Side-chain swaps in a nanobody designed against SdhE

The starting design was a 125-residue nanobody that could not be placed with confidence on its target, the FAD assembly factor SdhE from Kangiella. All structures and binding effects described here came from computation rather than measurement.

Target sequence: MTDEQLKKLHWASRRGMLELDVVLIPYLEEEACQFDDAKSAEYATFLEQDDPDLYAWIMGYETPKPEFEGFVIAIKEFINKKIK

Starting nanobody: EVQLVESGGGLVQPGGSLRLSCAASGVTSSFYVMGWFRQAPGKGREFVATHLLFGDYTRTNYADSVKGRFTISRDNAGNSVYLQMNSLRAEDTAVYYCLFLEVVVDGGFEMYRYWGQGTQVTVSS

Modelled complex:
């Protein structure tokens, strides 16, 4: 992806909600920044979802929309791998 | 459980400096945020600065109103966080609260938020 696309994803990842910021920003900087153009576009759509939905999906309170399940799983696996 | 001890508040003239400290004990996670929020009279708590630790990943963030004037740092042991406040202004007057947000992964995600008791910072001519 281009530097401009990455900058847009950085802005989209900063939610102003501390609980989301501590998950989404490290995930972008260490994993999602490596996505190809197609996956980057899908990830941008994921980041357009509302904070309560993203929070509930990542925390496991609600089942994510099918199109975003892969991202939620990957984010959870990233966190588990990093703190082990 | 996490316990927080804050220090460093006081009265200072505009343009002056203060350094806040927050010591954490009982920390067992390698995934947490330490930082500072502040509350002026009659207002809600406002984000000031955070330091995220996430394994070997670290990141600092600042509110726009304090960028370039405040610096958050952590000691090498990771048990204390500091807020160096330079070029203080009247609008920085507030009670400053140490924040600790712990992320625990044990079969699921749990986030625990702890607050210090607060330390008063007063910027007055």
């Amino acid at each position: 992806m281009t530097d401009e696309q990455l900058k847009k994803l950085h802005w989209a990842s900063r939610r102003g909600m501390l609980e989301l910021d501590v998950v989404l920003i490290p995930y972008l900087e260490e994993e999602a920044c490596q996505f190809d153009d197609a996956k980057s576009a899908e990830y941008a759509t994921f980041l357009e979802q509302d904070d309560p939905d993203l929070y509930a999906w990542i925390m496991g309170y609600e089942t994510p929309k099918p199109e975003f399940e892969g991202f939620v799983i990957a984010i959870k696996e990233f966190i588990n791998k990093k703190i082990k | 459980e996490v316990q927080l001890v804050e220090s460093g508040g006081g009265l200072v003239q505009p343009g002056g400096s203060l350094r806040l400290s927050c010591a954490a004990s009982g920390v067992t996670s390698s995934f947490y945020v330490m930082g500072w929020f502040r509350q002026a009279p009659g207002k809600g708590r406002e984000f000031v600065a955070t330091h995220l630790l996430f394994g070997d990943y670290t990141r600092t963030n600042y509110a726009d109103s304090v960028k370039g004037r405040f610096t958050i740092s952590r000691d090498n042991a990771g048990n204390s966080v500091y807020l160096q406040m330079n070029s203080l202004r009247a609008e920085d007057t507030a009670v400053y609260y140490c924040l600790f947000l712990e992320v625990v992964v044990d079969g699921g995600f749990e986030m625990y938020r702890y607050w210090g008791q607060g330390t008063q910072v007063t910027v007055s001519s």

Numbering runs sequentially along each chain, without an antibody scheme, and residues belong to the nanobody unless identified as the target's.

Candidate 1. It was F54V that was evaluated, and the resulting nanobody was predicted to bind far more tightly than the start. The complex now had a defined arrangement, with V54 in CDR2 just grazing target V22, P26, I79, K82 and I83. Valine contributed little contact, so the phenyl ring had perhaps obstructed the approach to these helices. The swap was kept.

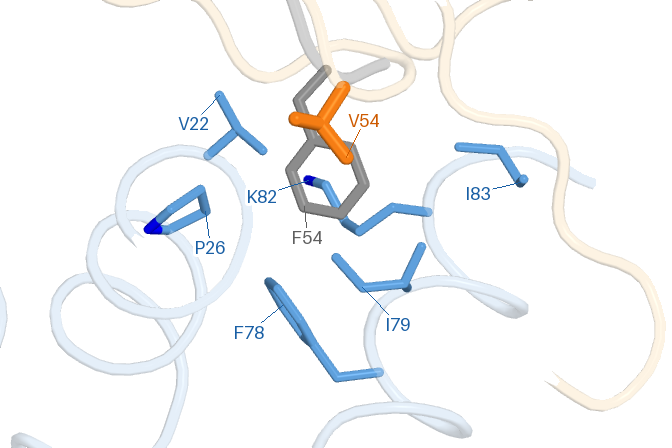
F54V beside target V22, P26, F78, I79, K82 and I83, with the old side chain gray, the new one orange and target residues blue. The close-ups each come from a single predicted structure, whose polar contacts are dashed; some don't hold up in repeat predictions, and the text doesn't count them.

Candidate 2. Assuming the nanobody acquired L52I, the complex was expected to be less stable. Leucine in CDR2 had rested against target V22 and P26, whereas isoleucine, which branches closer to the backbone, reached only V22. V33 also lost target L18, and F109 lost target V23, suggesting a wider loosening of the hydrophobic fit. Leucine stayed.

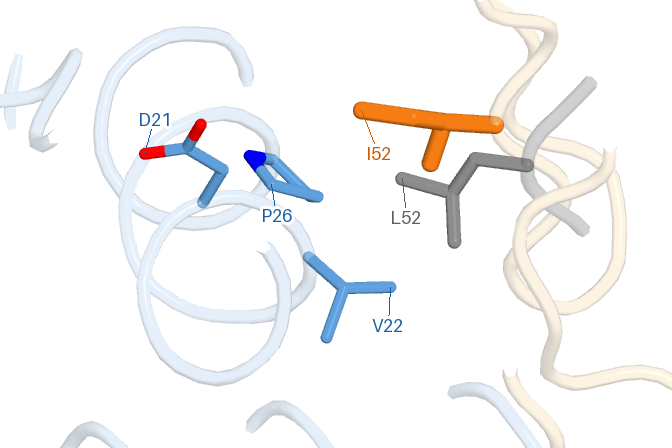
L52I with target D21, V22 and P26.

Candidate 3. Introduced into the best design so far, L52M+R59I produced a large loss in predicted binding. Methionine preserved leucine's contacts, but I59 in CDR2 merely leaned on target E29, giving up arginine's salt bridge to it and the packing against target I25. Despite some new contacts elsewhere, D56 lost its salt bridge to target K82 and Y57 its hydrogen bond to target E29. Neither swap could be blamed alone, and both were dropped.

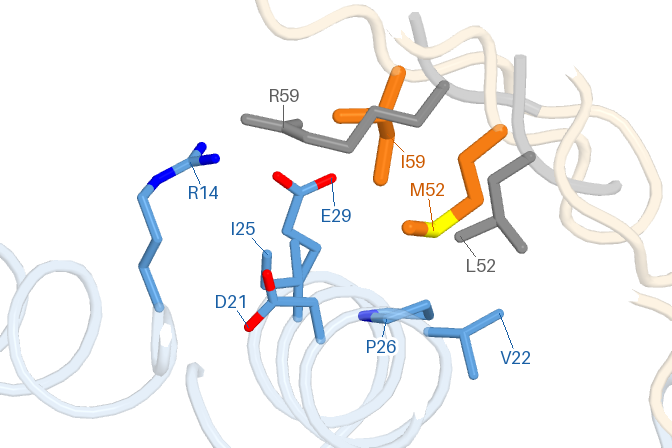
L52M+R59I among target R14, D21, V22, I25, P26 and E29.

Candidate 4. For Y57H, predicted affinity was far lower than for the best design so far. The CDR2 tyrosine had lain across target P26, E29 and E30, hydrogen bonding to E29. Histidine did all of this and added a hydrogen bond to target E30, so the contacts did not explain the loss. Tyrosine was retained.

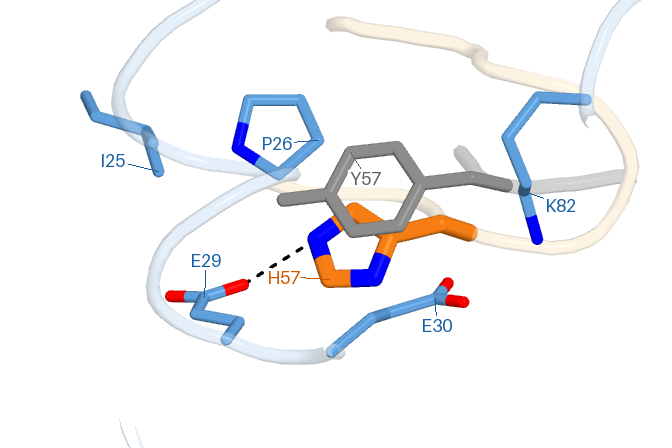
Y57H near target I25, P26, E29, E30 and K82.

Candidate 5. The swap evaluated was D56E, and the result was a looser predicted binder. Aspartate in CDR2 had formed a salt bridge with target K82, while glutamate found no lasting partner. With the charge unchanged, the extra methylene probably put the carboxylate out of position. The swap was discarded.

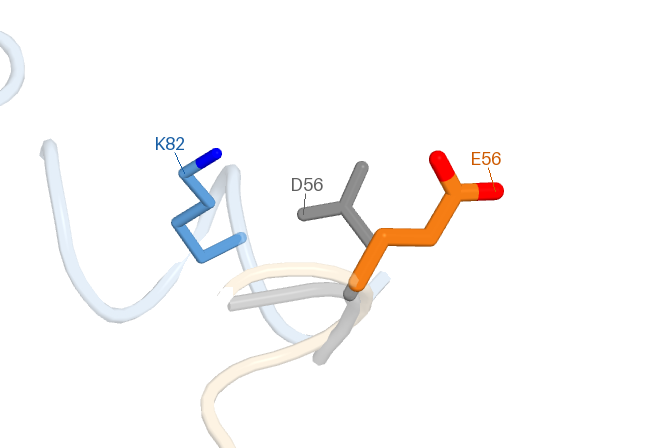
D56E beside target K82.

Candidate 6. With F31A in place, the complex was expected to be more stable. The CDR1 phenylalanine had touched target V22, I79 and I83, and alanine kept only I83. Some packing was lost elsewhere too, but S30 gained a hydrogen bond to the backbone of target I83, and framework N61 gained one to target R14. Removing the ring may have let the nanobody settle more comfortably. F31A was carried forward.

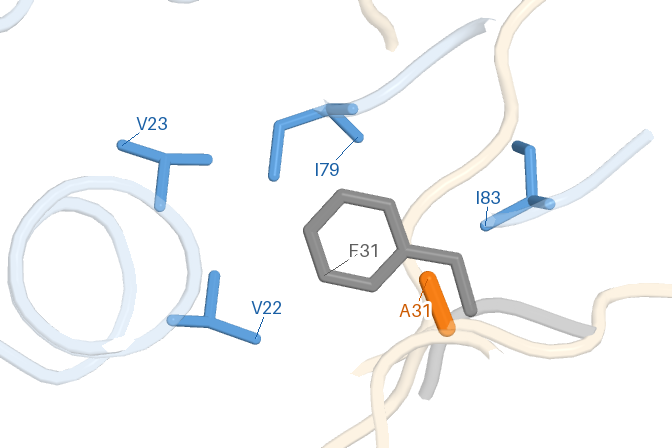
F31A with target V22, V23, I79 and I83.

Candidate 7. Introducing F109G produced a large loss in computed binding. This CDR3 phenylalanine had nestled among target V23, I58, M59, K76 and I79, and with glycine the nanobody could no longer be placed reliably. The ring appeared to anchor the loop in a largely hydrophobic patch, although glycine's flexibility may also have hurt. F109 stayed.

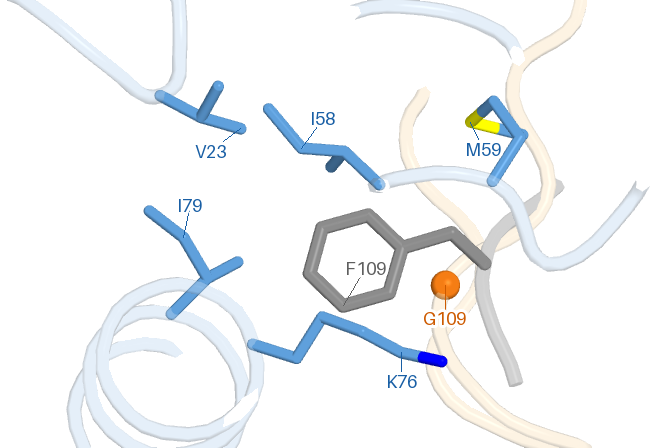
F109G amid target V23, I58, M59, K76 and I79.

Candidate 8. Variant L52I+V104I had higher predicted affinity than the best design so far. Position 52 touched target V22 both before and after, position 104 in CDR3 had no persistent target contact either way, and N61 lost its hydrogen bond to target R14. None of this explained the gain. L52I alone had been unfavorable before F31A, so V104I, the changed background or their combination could have mattered. Both swaps were kept.

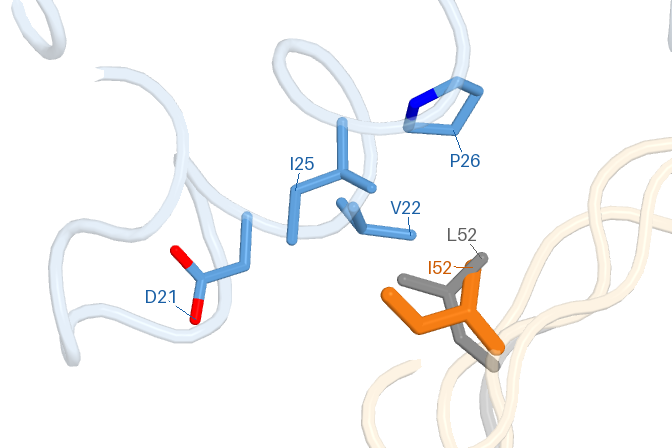
The L52I swap with target D21, V22, I25 and P26.

Candidate 9. It was L101H that was tested, and the nanobody was predicted to bind far more loosely. Leucine in CDR3 had sat against target L18, E19 and V22, whereas histidine left no dependable binding arrangement. A polar, rigid ring probably suited this mostly nonpolar helix face poorly. Leucine was retained.

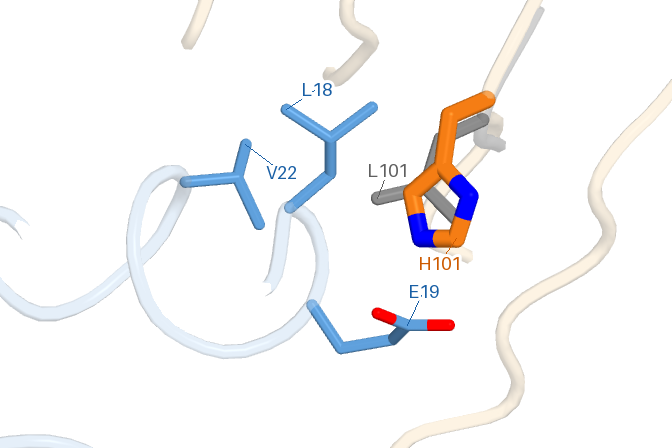
L101H against target L18, E19 and V22.

Candidate 10. Assuming the updated nanobody took on Y57H, the complex was expected to be less stable. Histidine again kept tyrosine's contacts with target P26, E29 and E30 and added a hydrogen bond to E30. The contacts gave no reason for the loss, though tyrosine's larger ring may have covered this surface better. The swap was dropped.

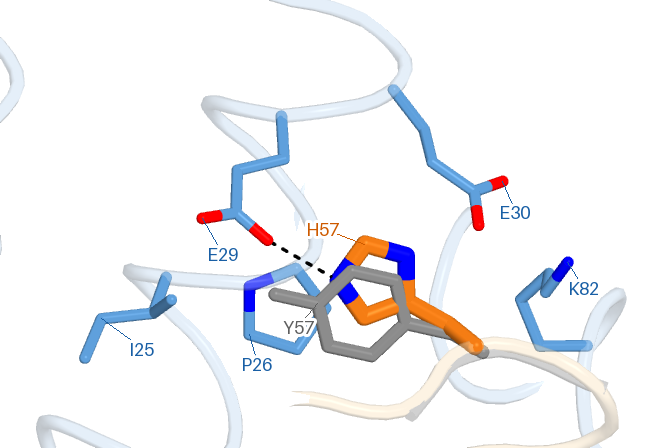
Y57H in the updated nanobody, with target I25, P26, E29, E30 and K82.

Candidate 11. Placed in the best design so far, D56I produced a loss in predicted binding. Aspartate had been close to the like charge of target E30 while pairing with target K82, and isoleucine engaged neither. The salt bridge was apparently worth more than relief from the repulsion, and D56 stayed.

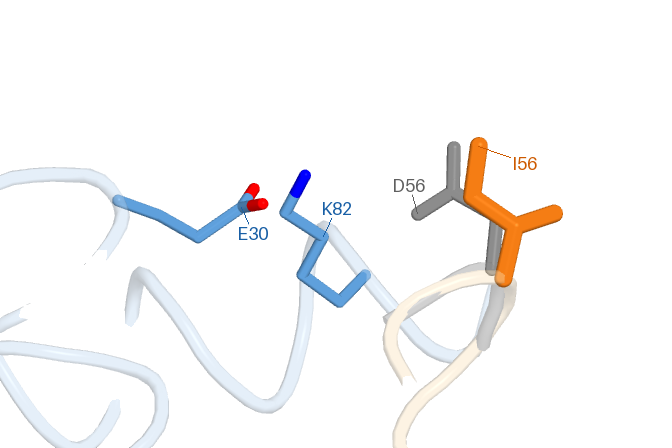
D56I with target E30 and K82.

Candidate 12. For the reversion A31F, computed affinity was far lower. The ring regained target V22 and I79 alongside I83, but in CDR3, V103 and M111 lost target V22 and V105 lost target N80. Bulk in CDR1 seemed to compete with CDR3 for the same surface, so its added contacts came at a price. Alanine was retained.

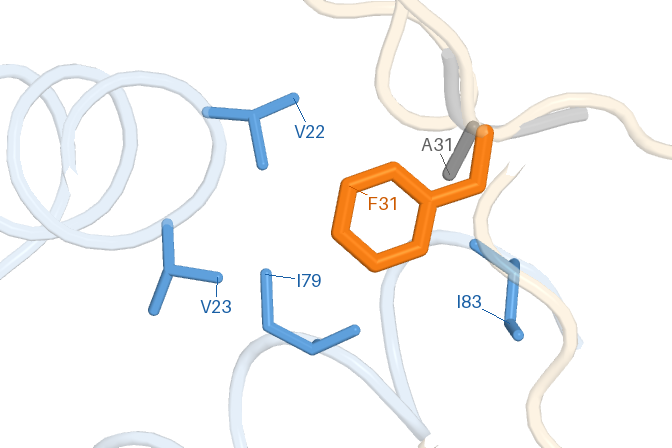
A31F near target V22, V23, I79 and I83.

Candidate 13. The swap tested was V103M, and it gave a looser predicted binder. Valine had touched only target V22, while the longer methionine also reached target V23 and I79. Meanwhile V105 came away from target N80, which suggested that the extra length disturbed the seating of CDR3. Valine stayed.

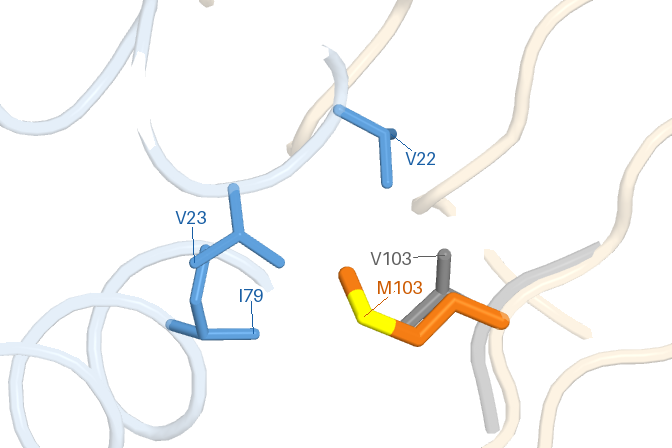
V103M with target V22, V23 and I79.

Candidate 14. With Y32N, the complex was expected to be about as stable as before. Both tyrosine and asparagine only brushed target V22, so this CDR1 side chain probably contributed little. The best design so far was left unchanged.

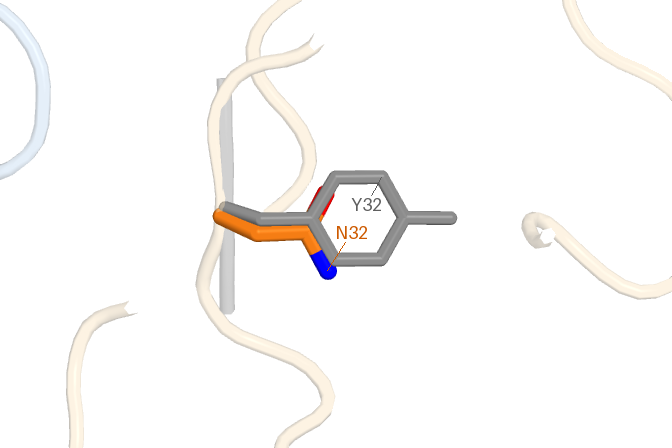
Y32N, with no target residue close enough to be drawn.

Candidate 15. Introduced together, Y57L+V105L produced a large loss in modelled binding. L57 still covered target P26, E29 and E30 but could not supply the hydrogen bond to E29, while L105 kept valine's contacts with target N80 and I83. D56 also lost its salt bridge to target K82. The missing polar links were a plausible cause, but the swaps were not separated, and neither was kept.

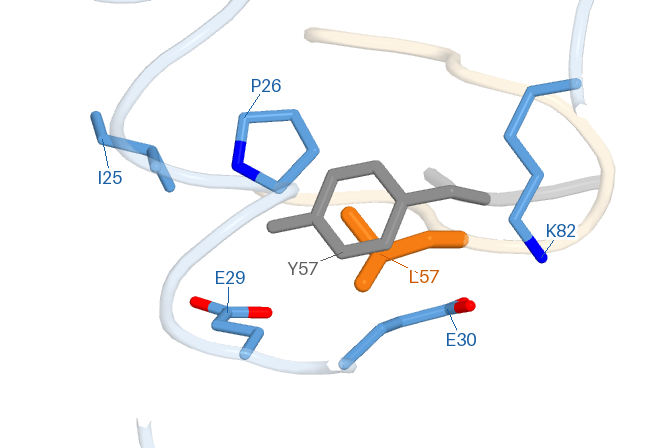
The Y57L swap with target I25, P26, E29, E30 and K82.

Candidate 16. Variant Y57V+R113Q had lower predicted affinity than the best design so far. V57 touched target P26 and E30 but lost E29 entirely. In CDR3, neutral glutamine gave up arginine's salt bridge to target E19 and only skimmed target L18, which framework F37 no longer contacted. Either swap could have been responsible, and both were discarded.

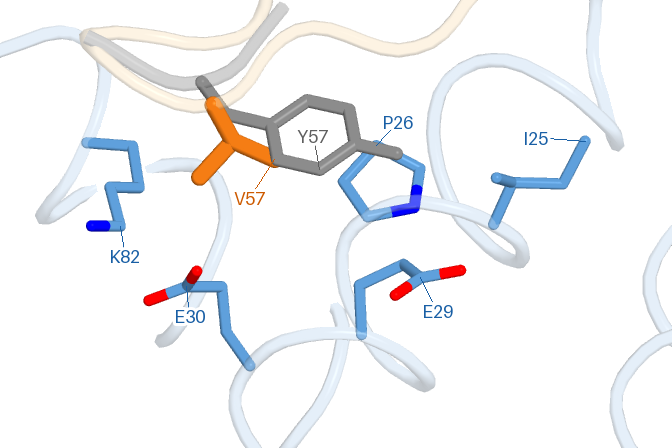
The Y57V swap with target I25, P26, E29, E30 and K82.

Candidate 17. It was Y32N+R59S that was evaluated, and the resulting nanobody was predicted to bind more tightly. Position 32 still hardly met target V22. Serine surrendered the salt bridge to target E29 and just grazed target I25, but N61 now packed against and hydrogen bonded to R14 in a target loop. Since Y32N alone had been neutral, R59S was the likelier source of the gain, perhaps by making room for that arginine. Both swaps were kept.

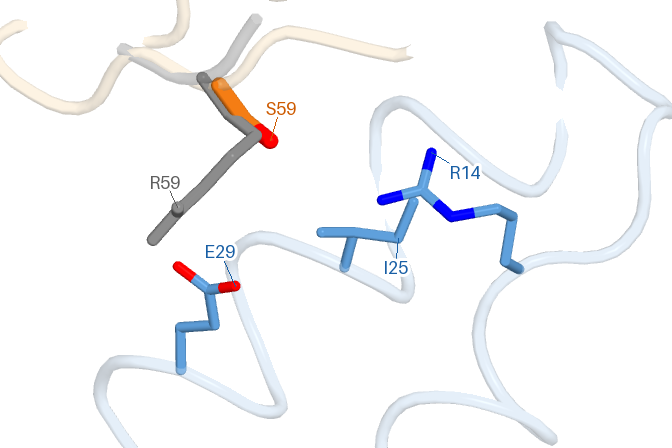
The R59S swap with target R14, I25 and E29.

Candidate 17 was the best design overall. It carried F31A+Y32N+L52I+F54V+R59S+V104I, had a confidently modelled interface and was predicted to bind far better than the start.

Final nanobody: EVQLVESGGGLVQPGGSLRLSCAASGVTSSANVMGWFRQAPGKGREFVATHILVGDYTSTNYADSVKGRFTISRDNAGNSVYLQMNSLRAEDTAVYYCLFLEVIVDGGFEMYRYWGQGTQVTVSS

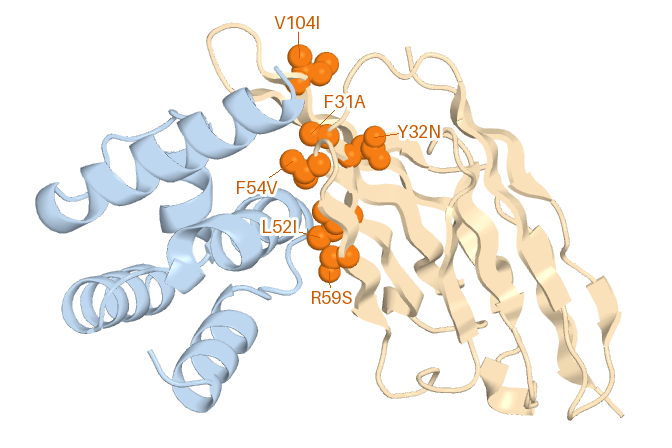
The whole final complex, with the target pale blue, the nanobody pale orange and side chains that differ from the start as orange spheres.

The predictions favored a hydrophobic core laid over the target's helices. F37, T50, L99 and L101 gathered on target L18, while V33, I52, V103 and M111 surrounded target V22. F109 lay against target I58, M59, K76 and I79, and V105 against target N80 and I83. The clearest needs were a large nonpolar side chain at 109 and an aliphatic one at 101. Around this core, the predictions favored well-placed polar groups: a short acid at 56 for target K82, tyrosine at 57 for target P26, E29 and E30, and, less certainly, arginine at 113 for target E19 and asparagine at 61 for target R14.

They also favored small side chains at 31 and 54, and probably serine at 59. The changes to avoid were phenylalanine at 31 or 54, extra length at 56 or 103, loss of the charge at 56, histidine at 101, and removal of the Y57 or F109 side chains. Additional contacts did not reliably improve predicted binding, and the favored side chains often seemed to be those that left their neighbors room to fit.